# Substitutions in a minibinder against a DUF2203 protein

The target is a DUF2203 domain-containing protein from unclassified Chloroflexota, and the sequence here may be just one domain of it. Its binding site combines a helical surface with neighbouring strands and loops, mixing nonpolar and charged side chains.

Target sequence: MTRFYSIDQANARLRDLGPILHKLKADRDAIADAQRALVRFRATNGNRHHAEELKAREDGIRDRVFRMERYVAQIVAWDVTLRDIETGLVDFPALVNGRQVCLCWRLGEDAIGWWHEMDAGLAGRKPLIDLA

Starting minibinder, 78 residues: MTKEEREEVKREFLERLDSMKRFMIKVIILLLVSFEEDPDVSEDDKEFIREFYDFIEEQLLKKGISEEEIDRFLRPAR

Modelled complex:
Amino acid sequence: MTRFYSIDQANARLRDLGPILHKLKADRDAIADAQRALVRFRATNGNRHHAEELKAREDGIRDRVFRMERYVAQIVAWDVTLRDIETGLVDFPALVNGRQVCLCWRLGEDAIGWWHEMDAGLAGRKPLIDLA
Amino acid sequence: MTKEEREEVKREFLERLDSMKRFMIKVIILLLVSFEEDPDVSEDDKEFIREFYDFIEEQLLKKGISEEEIDRFLRPAR
Repeated sequence: MTRFYSIDQANARLRDLGPILHKLKADRDAIADAQRALVRFRATNGNRHHAEELKAREDGIRDRVFRMERYVAQIVAWDVTLRDIETGLVDFPALVNGRQVCLCWRLGEDAIGWWHEMDAGLAGRKPLIDLA
Repeated sequence: MTKEEREEVKREFLERLDSMKRFMIKVIILLLVSFEEDPDVSEDDKEFIREFYDFIEEQLLKKGISEEEIDRFLRPAR
């Protein structure tokens, strides 16, 4: 089920999105750190305790990935499209004069201030004042 | 990564593809894109990241997912 956002509705959703986008970025950063540490750990001498610790570290990475999936599922349930976890870039479906566009927001921006055509991206985004 | 290690990663993905939670592929793609742009990731690892991205697209096409849907679902913003 796809819903369309007004500018006010999209602005209201940002309160929900901000914390989730921060957690996604934190999980991404933690996975990167854990993966580097895992490579160094694999290079050490192996025994049964080494194998158990290796599995525990791998399980920790998997747990973070499962948590990220839960966050992505919630974003999709709001009919929001996550484009990039590094910048926290999201798109909201909106209607302008019966035509579908995207309202565009990225983590750190105060409010919805941009839009773009459905087939454009961040590079093609335009200020909201251009919406007629 | 060795050729054997790369093939094992692909095999594990295939074994789990049908049972993956609904949005897990999206998470994997978001992570791959993020790591490909990360200056702390070696060029050898980035080469495999690009290879694995192409492999995932190939498998989705084989399952009948259209190129348009792949573009909307998987492509990063540009």

The binder lays its second helix across the site, while its fourth helix and tail reach target Arg83. Each mutant carries a substitution in the running best, which is initially the starting design. Nothing here is measured at the bench: structures and effects on binding are all computed.

1. Problem: Which is predicted to bind more tightly, M24H or the running best? Solution: Neither; they look equivalent. In the binder's second helix, Met24 rests against target Val65, Phe66 and Glu69, and histidine keeps those partners. Its more polar ring appears to cover this patch about as well as the flexible methionine. The starting design stays.

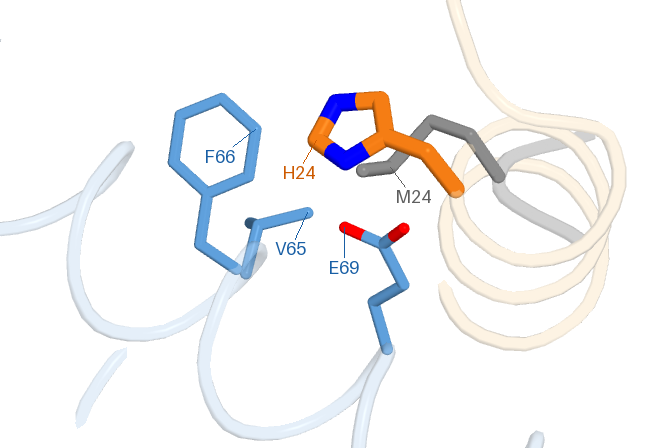
M24H beside target Val65, Phe66 and Glu69, with the old side chain gray, the new one orange and target residues blue. These views use one predicted model apiece and draw its polar contacts as dashes; the text counts only contacts that most of the models share.

2. Problem: How should L31W affect complex formation? Solution: The complex is predicted to be strongly disfavoured. Binder Leu31, in the second helix, nestles against target Arg28, Ile31 and Met68. With tryptophan there, the binder cannot be placed reliably, so its new contacts are unknown. The likely explanation is that the large indole ring overfills a space suited to leucine.

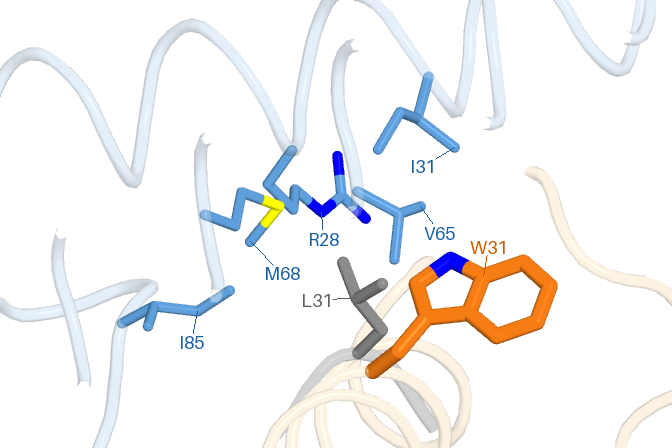
L31W laid onto the earlier pose, with target Arg28, Ile31, Val65, Met68 and Ile85.

3. Problem: Would E37K count as an affinity-maturing change? Solution: Yes, predicted affinity rises. Glu37, in the binder's second helix, holds a negative charge close to the equally negative target Asp84. Lysine turns that pairing into a salt bridge, and binder Ser34 gains a hydrogen bond to target Glu86. Relief of the repulsion plausibly contributes to the gain. This mutant becomes the running best.

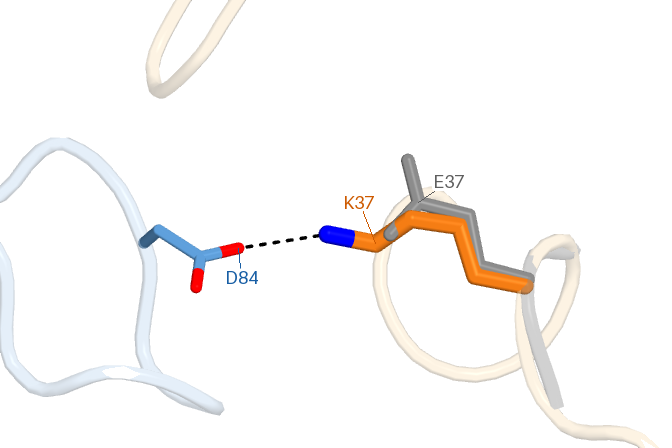
E37K next to target Asp84.

4. Problem: Would swapping the running best for K37Y improve our hit? Solution: No, it is a large predicted setback. Tyrosine removes the charge that pairs with target Asp84, and no trustworthy bound arrangement emerges. The starting glutamate also lacks that salt bridge, so the bulky aromatic ring may be a problem in itself. Binder Lys37 stays.

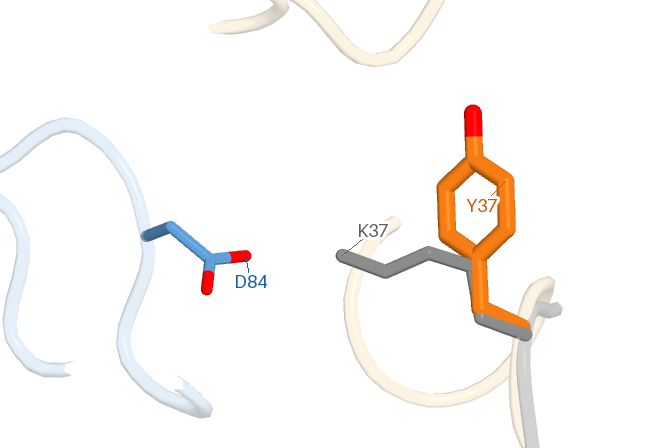
K37Y superimposed on the earlier pose, near target Asp84.

5. Problem: Is F35R likely to harm binding? Solution: Yes, it is predicted to be harmful. Phe35, late in the binder's second helix, lies against target Arg28, Ile31 and Ala32, whereas arginine only grazes target Gln35. Binder Asp38 gains a salt bridge to target Arg36, but hydrogen bonds to target Glu69 and Glu86 disappear. A positive charge may sit poorly so near the target's arginines.

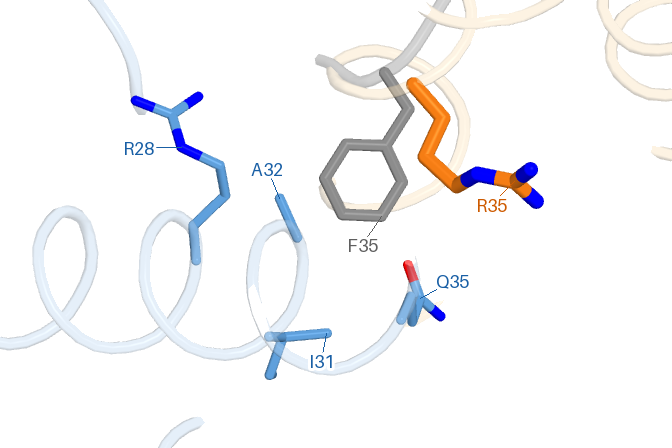
F35R with target Arg28, Ile31, Ala32 and Gln35.

6. Problem: What is the verdict on P76S? Solution: Detrimental, by prediction. Pro76 in the binder's tail hardly meets target Arg83, and the same goes for serine. Elsewhere, binder Ala77 loses its packing against that arginine, and binder Lys26 loses its hydrogen bond to the backbone of target Leu82. Proline restricts backbone motion, so it may help by holding the tail in shape.

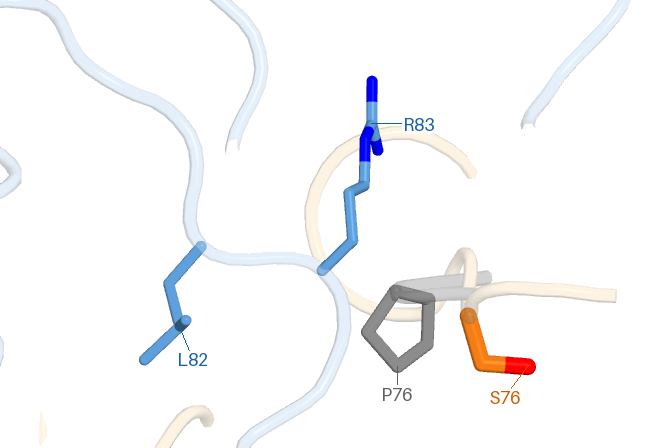
P76S near target Leu82 and Arg83.

7. Problem: Compare V27R with the running best: which should bind more tightly? Solution: The running best, by a wide predicted margin. Val27, in the binder's second helix, fits against target Met68, Glu69 and Val72. The arginine mutant yields no dependable complex. Although a target glutamate is nearby, there is probably too little room for a long, charged side chain.

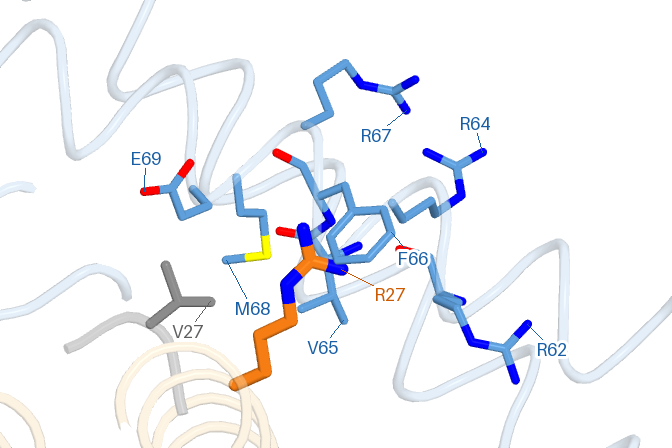
V27R laid onto the earlier pose, with target residues including Val65, Met68 and Glu69.

8. Problem: What does F35E do to complex formation? Solution: It is predicted to disfavour it. Glutamate gives up the phenylalanine's packing against target Arg28, Ile31 and Ala32 and finds no lasting partner. As with F35R, hydrogen bonds to target Glu69 and Glu86 are lost. Since both charges fare poorly, this partly nonpolar patch seems ill suited to a charged neighbour of either sign.

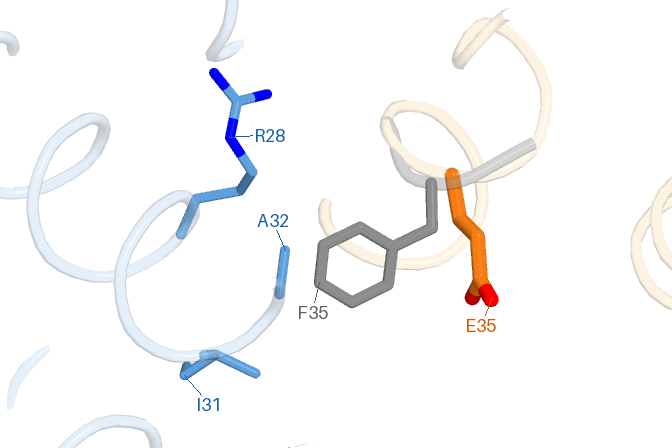
F35E beside target Arg28, Ile31 and Ala32.

9. Problem: Does F23L mature affinity? Solution: No, predicted affinity stays about flat. Phe23, early in the binder's second helix, touches target Glu69, Val72, Ala73 and Val76, and its backbone hydrogen bonds to that glutamate. Leucine loses the hydrogen bond and the reach to target Val76 but keeps the rest, suggesting the aromatic ring is dispensable. The running best is unchanged.

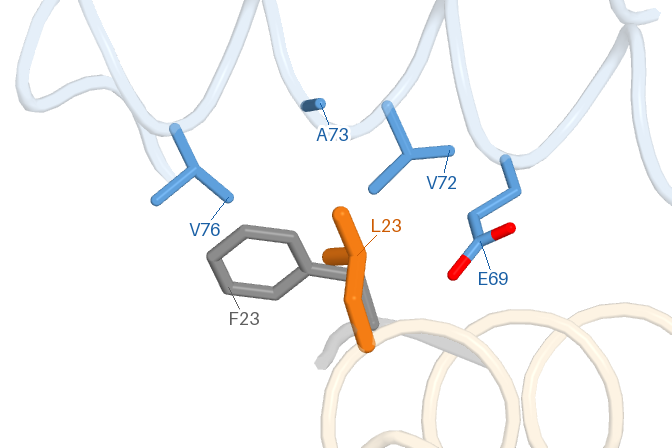
F23L with target Glu69, Val72, Ala73 and Val76.

10. Problem: Would adopting D38Q improve our hit? Solution: No, the prediction is a severe setback. Binder Asp38, in the loop after the second helix, forms a salt bridge with target Arg28, while neutral glutamine merely brushes target Arg28 and Ala32. Hydrogen bonds to target Glu69 and Leu82 also go, despite some new packing elsewhere. The cost may reflect this wider rearrangement as well as the missing charge.

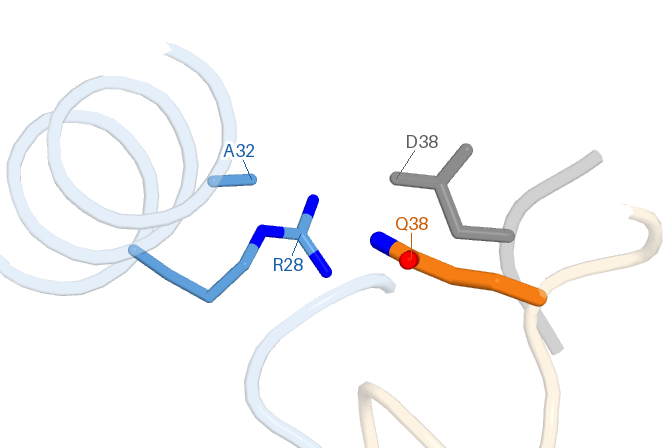
D38Q near target Arg28 and Ala32.

11. Problem: Is F23P likely to harm binding? Solution: No, it is predicted to be beneficial. Proline keeps contact with target Val72 and Ala73 but gives up target Glu69 and Val76, so the contacts alone do not explain the gain. Proline often suits the first turn of a helix, and it may steady the start of the binder's second. F23P joins E37K in the running best.

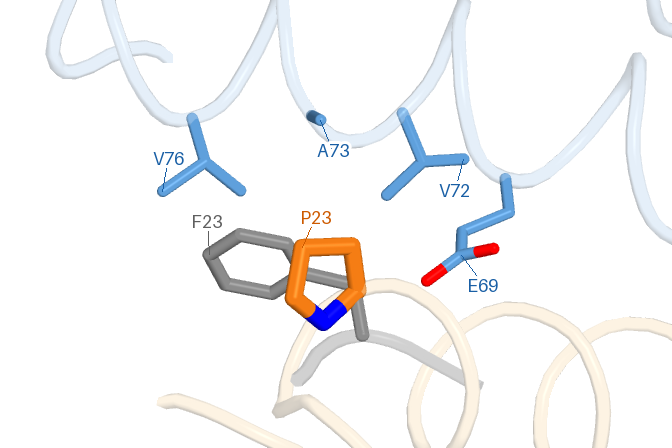
F23P with target Glu69, Val72, Ala73 and Val76.

12. Problem: What is the verdict on D38S? Solution: Neutral for predicted binding. Serine loses the salt bridge and scarcely reaches target Arg28, but binder Asp40 now pairs with target Arg36. That may compensate, or the small serine may simply fit the loop better than glutamine. Either way, the original salt bridge looks replaceable. The running best keeps Asp38.

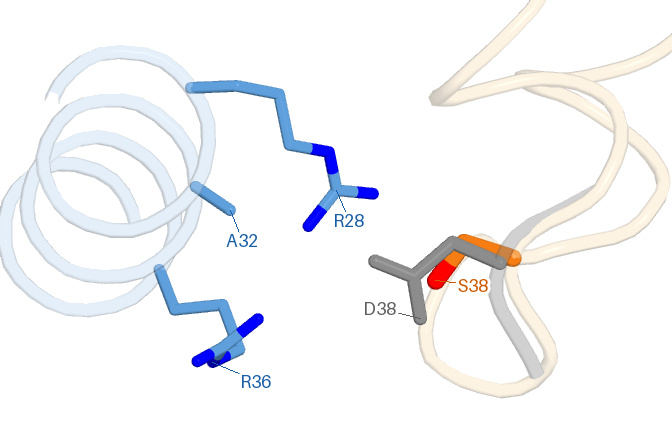
D38S beside target Arg28, Ala32 and Arg36.

13. Problem: Which should hold the target more tightly, S34N or the running best? Solution: The running best is predicted to. Ser34, in the binder's second helix, hydrogen bonds to target Arg28 and Glu86. Asparagine keeps only the arginine and leans against it, while binder Phe35 and Asp38 lose contact with it, the latter turning to target Arg36. The larger amide may crowd its neighbours.

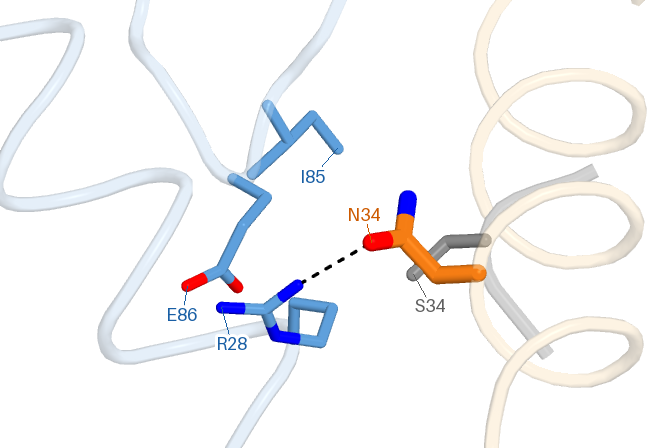
S34N among target Arg28, Ile85 and Glu86.

14. Problem: How should I29L affect complex formation? Solution: The complex is predicted to be favoured. Neither residue at this second-helix position makes persistent contact with the target, yet the backbones of binder Asp71 and Arg72 gain hydrogen bonds to target Arg83. The effect is presumably indirect: leucine suits helices better than isoleucine and may adjust the binder's internal packing. I29L is carried forward.

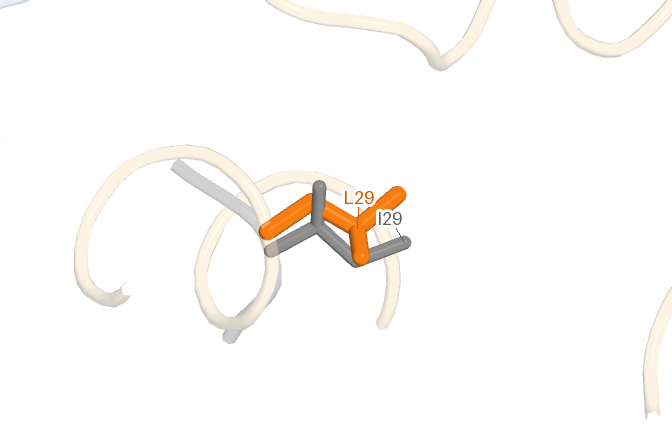
I29L in the binder, with no target residue close enough to draw.

15. Problem: Would R75Y count as affinity-maturing? Solution: No, it erodes predicted affinity. Arg75, in the binder's tail, hydrogen bonds through its backbone to target Arg83. Tyrosine rests against that residue instead, and binder Arg72 loses contact with target Met118. Because the lost bond involves the backbone, the ring probably acts by shifting how the tail lies.

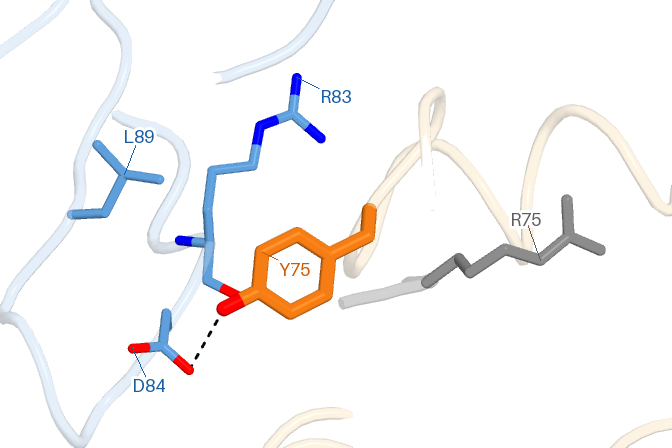
R75Y with target Arg83, Asp84 and Leu89, the old binder laid onto the new pose.

16. Problem: Would swapping the running best for F35G improve our hit? Solution: No, it is predicted to be a lateral change. Glycine loses the ring's packing against target Arg28, Ile31 and Ala32, and polar links to target Arg28, Asp84 and Glu86 also vanish. Binder Leu31 gains contact with target Ile31, and binder Ser34 with target Arg28, but this hardly explains the even result. An empty space seems easier to accommodate here than a charge. The running best keeps Phe35.

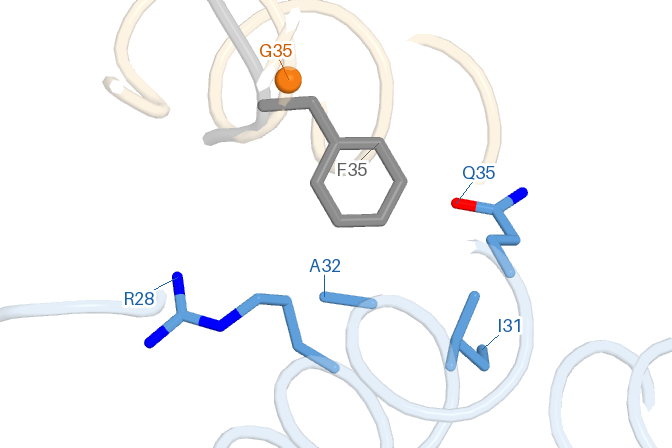
F35G beside target Arg28, Ile31, Ala32 and Gln35.

17. Problem: Is L30K likely to harm binding? Solution: Yes, the predicted harm is large. Leu30, in the binder's second helix, sits against target Leu82 and Ile85. Lysine instead forms a salt bridge with target Asp84, while hydrogen bonds from binder Lys26 to target Leu82 and from binder Asp71 to target Arg83 are lost. The new charge pairing apparently cannot repay the lost nonpolar packing and its knock-on effects.

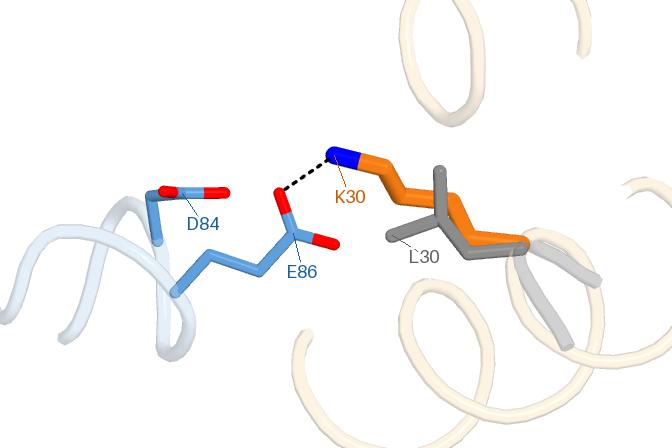
L30K with target Asp84 and Glu86, the old binder laid onto the new pose.

The best design of the series is F23P+I29L+E37K, which is predicted to bind far better than the start and has a confidently modelled interface.

Final sequence: MTKEEREEVKREFLERLDSMKRPMIKVILLLLVSFEKDPDVSEDDKEFIREFYDFIEEQLLKKGISEEEIDRFLRPAR

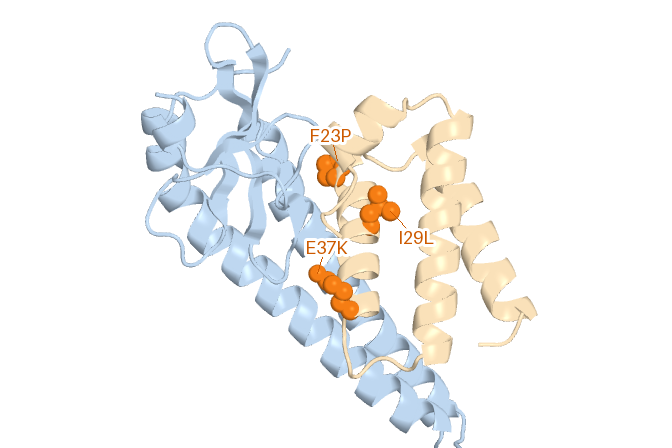
The final complex, target pale blue and binder pale orange, with the F23P+I29L+E37K side chains as orange spheres.

What does this target want from a binder? The predictions favour a helix with compact nonpolar side chains at its centre: binder Val27 against target Met68 and Val72, binder Leu30 against target Leu82 and Ile85, and binder Leu31 against target Arg28 and Met68. Long, positively charged residues at binder positions 27 and 30, or tryptophan at 31, are very costly. Beside this core, they favour a small hydrogen-bonding serine at binder position 34 and lysine at 37, facing target Asp84.

Shape also seems to matter. The predictions favour binder Pro23 early in the helix, Leu29 away from the interface, and Arg75 and Pro76 in the tail that runs past target Arg83. The binder's edges allow more freedom, accepting histidine at 24, glycine at 35 or serine at 38. Even there, the predictions advise against arginine or glutamate at 35, tyrosine at 37 and glutamine at 38.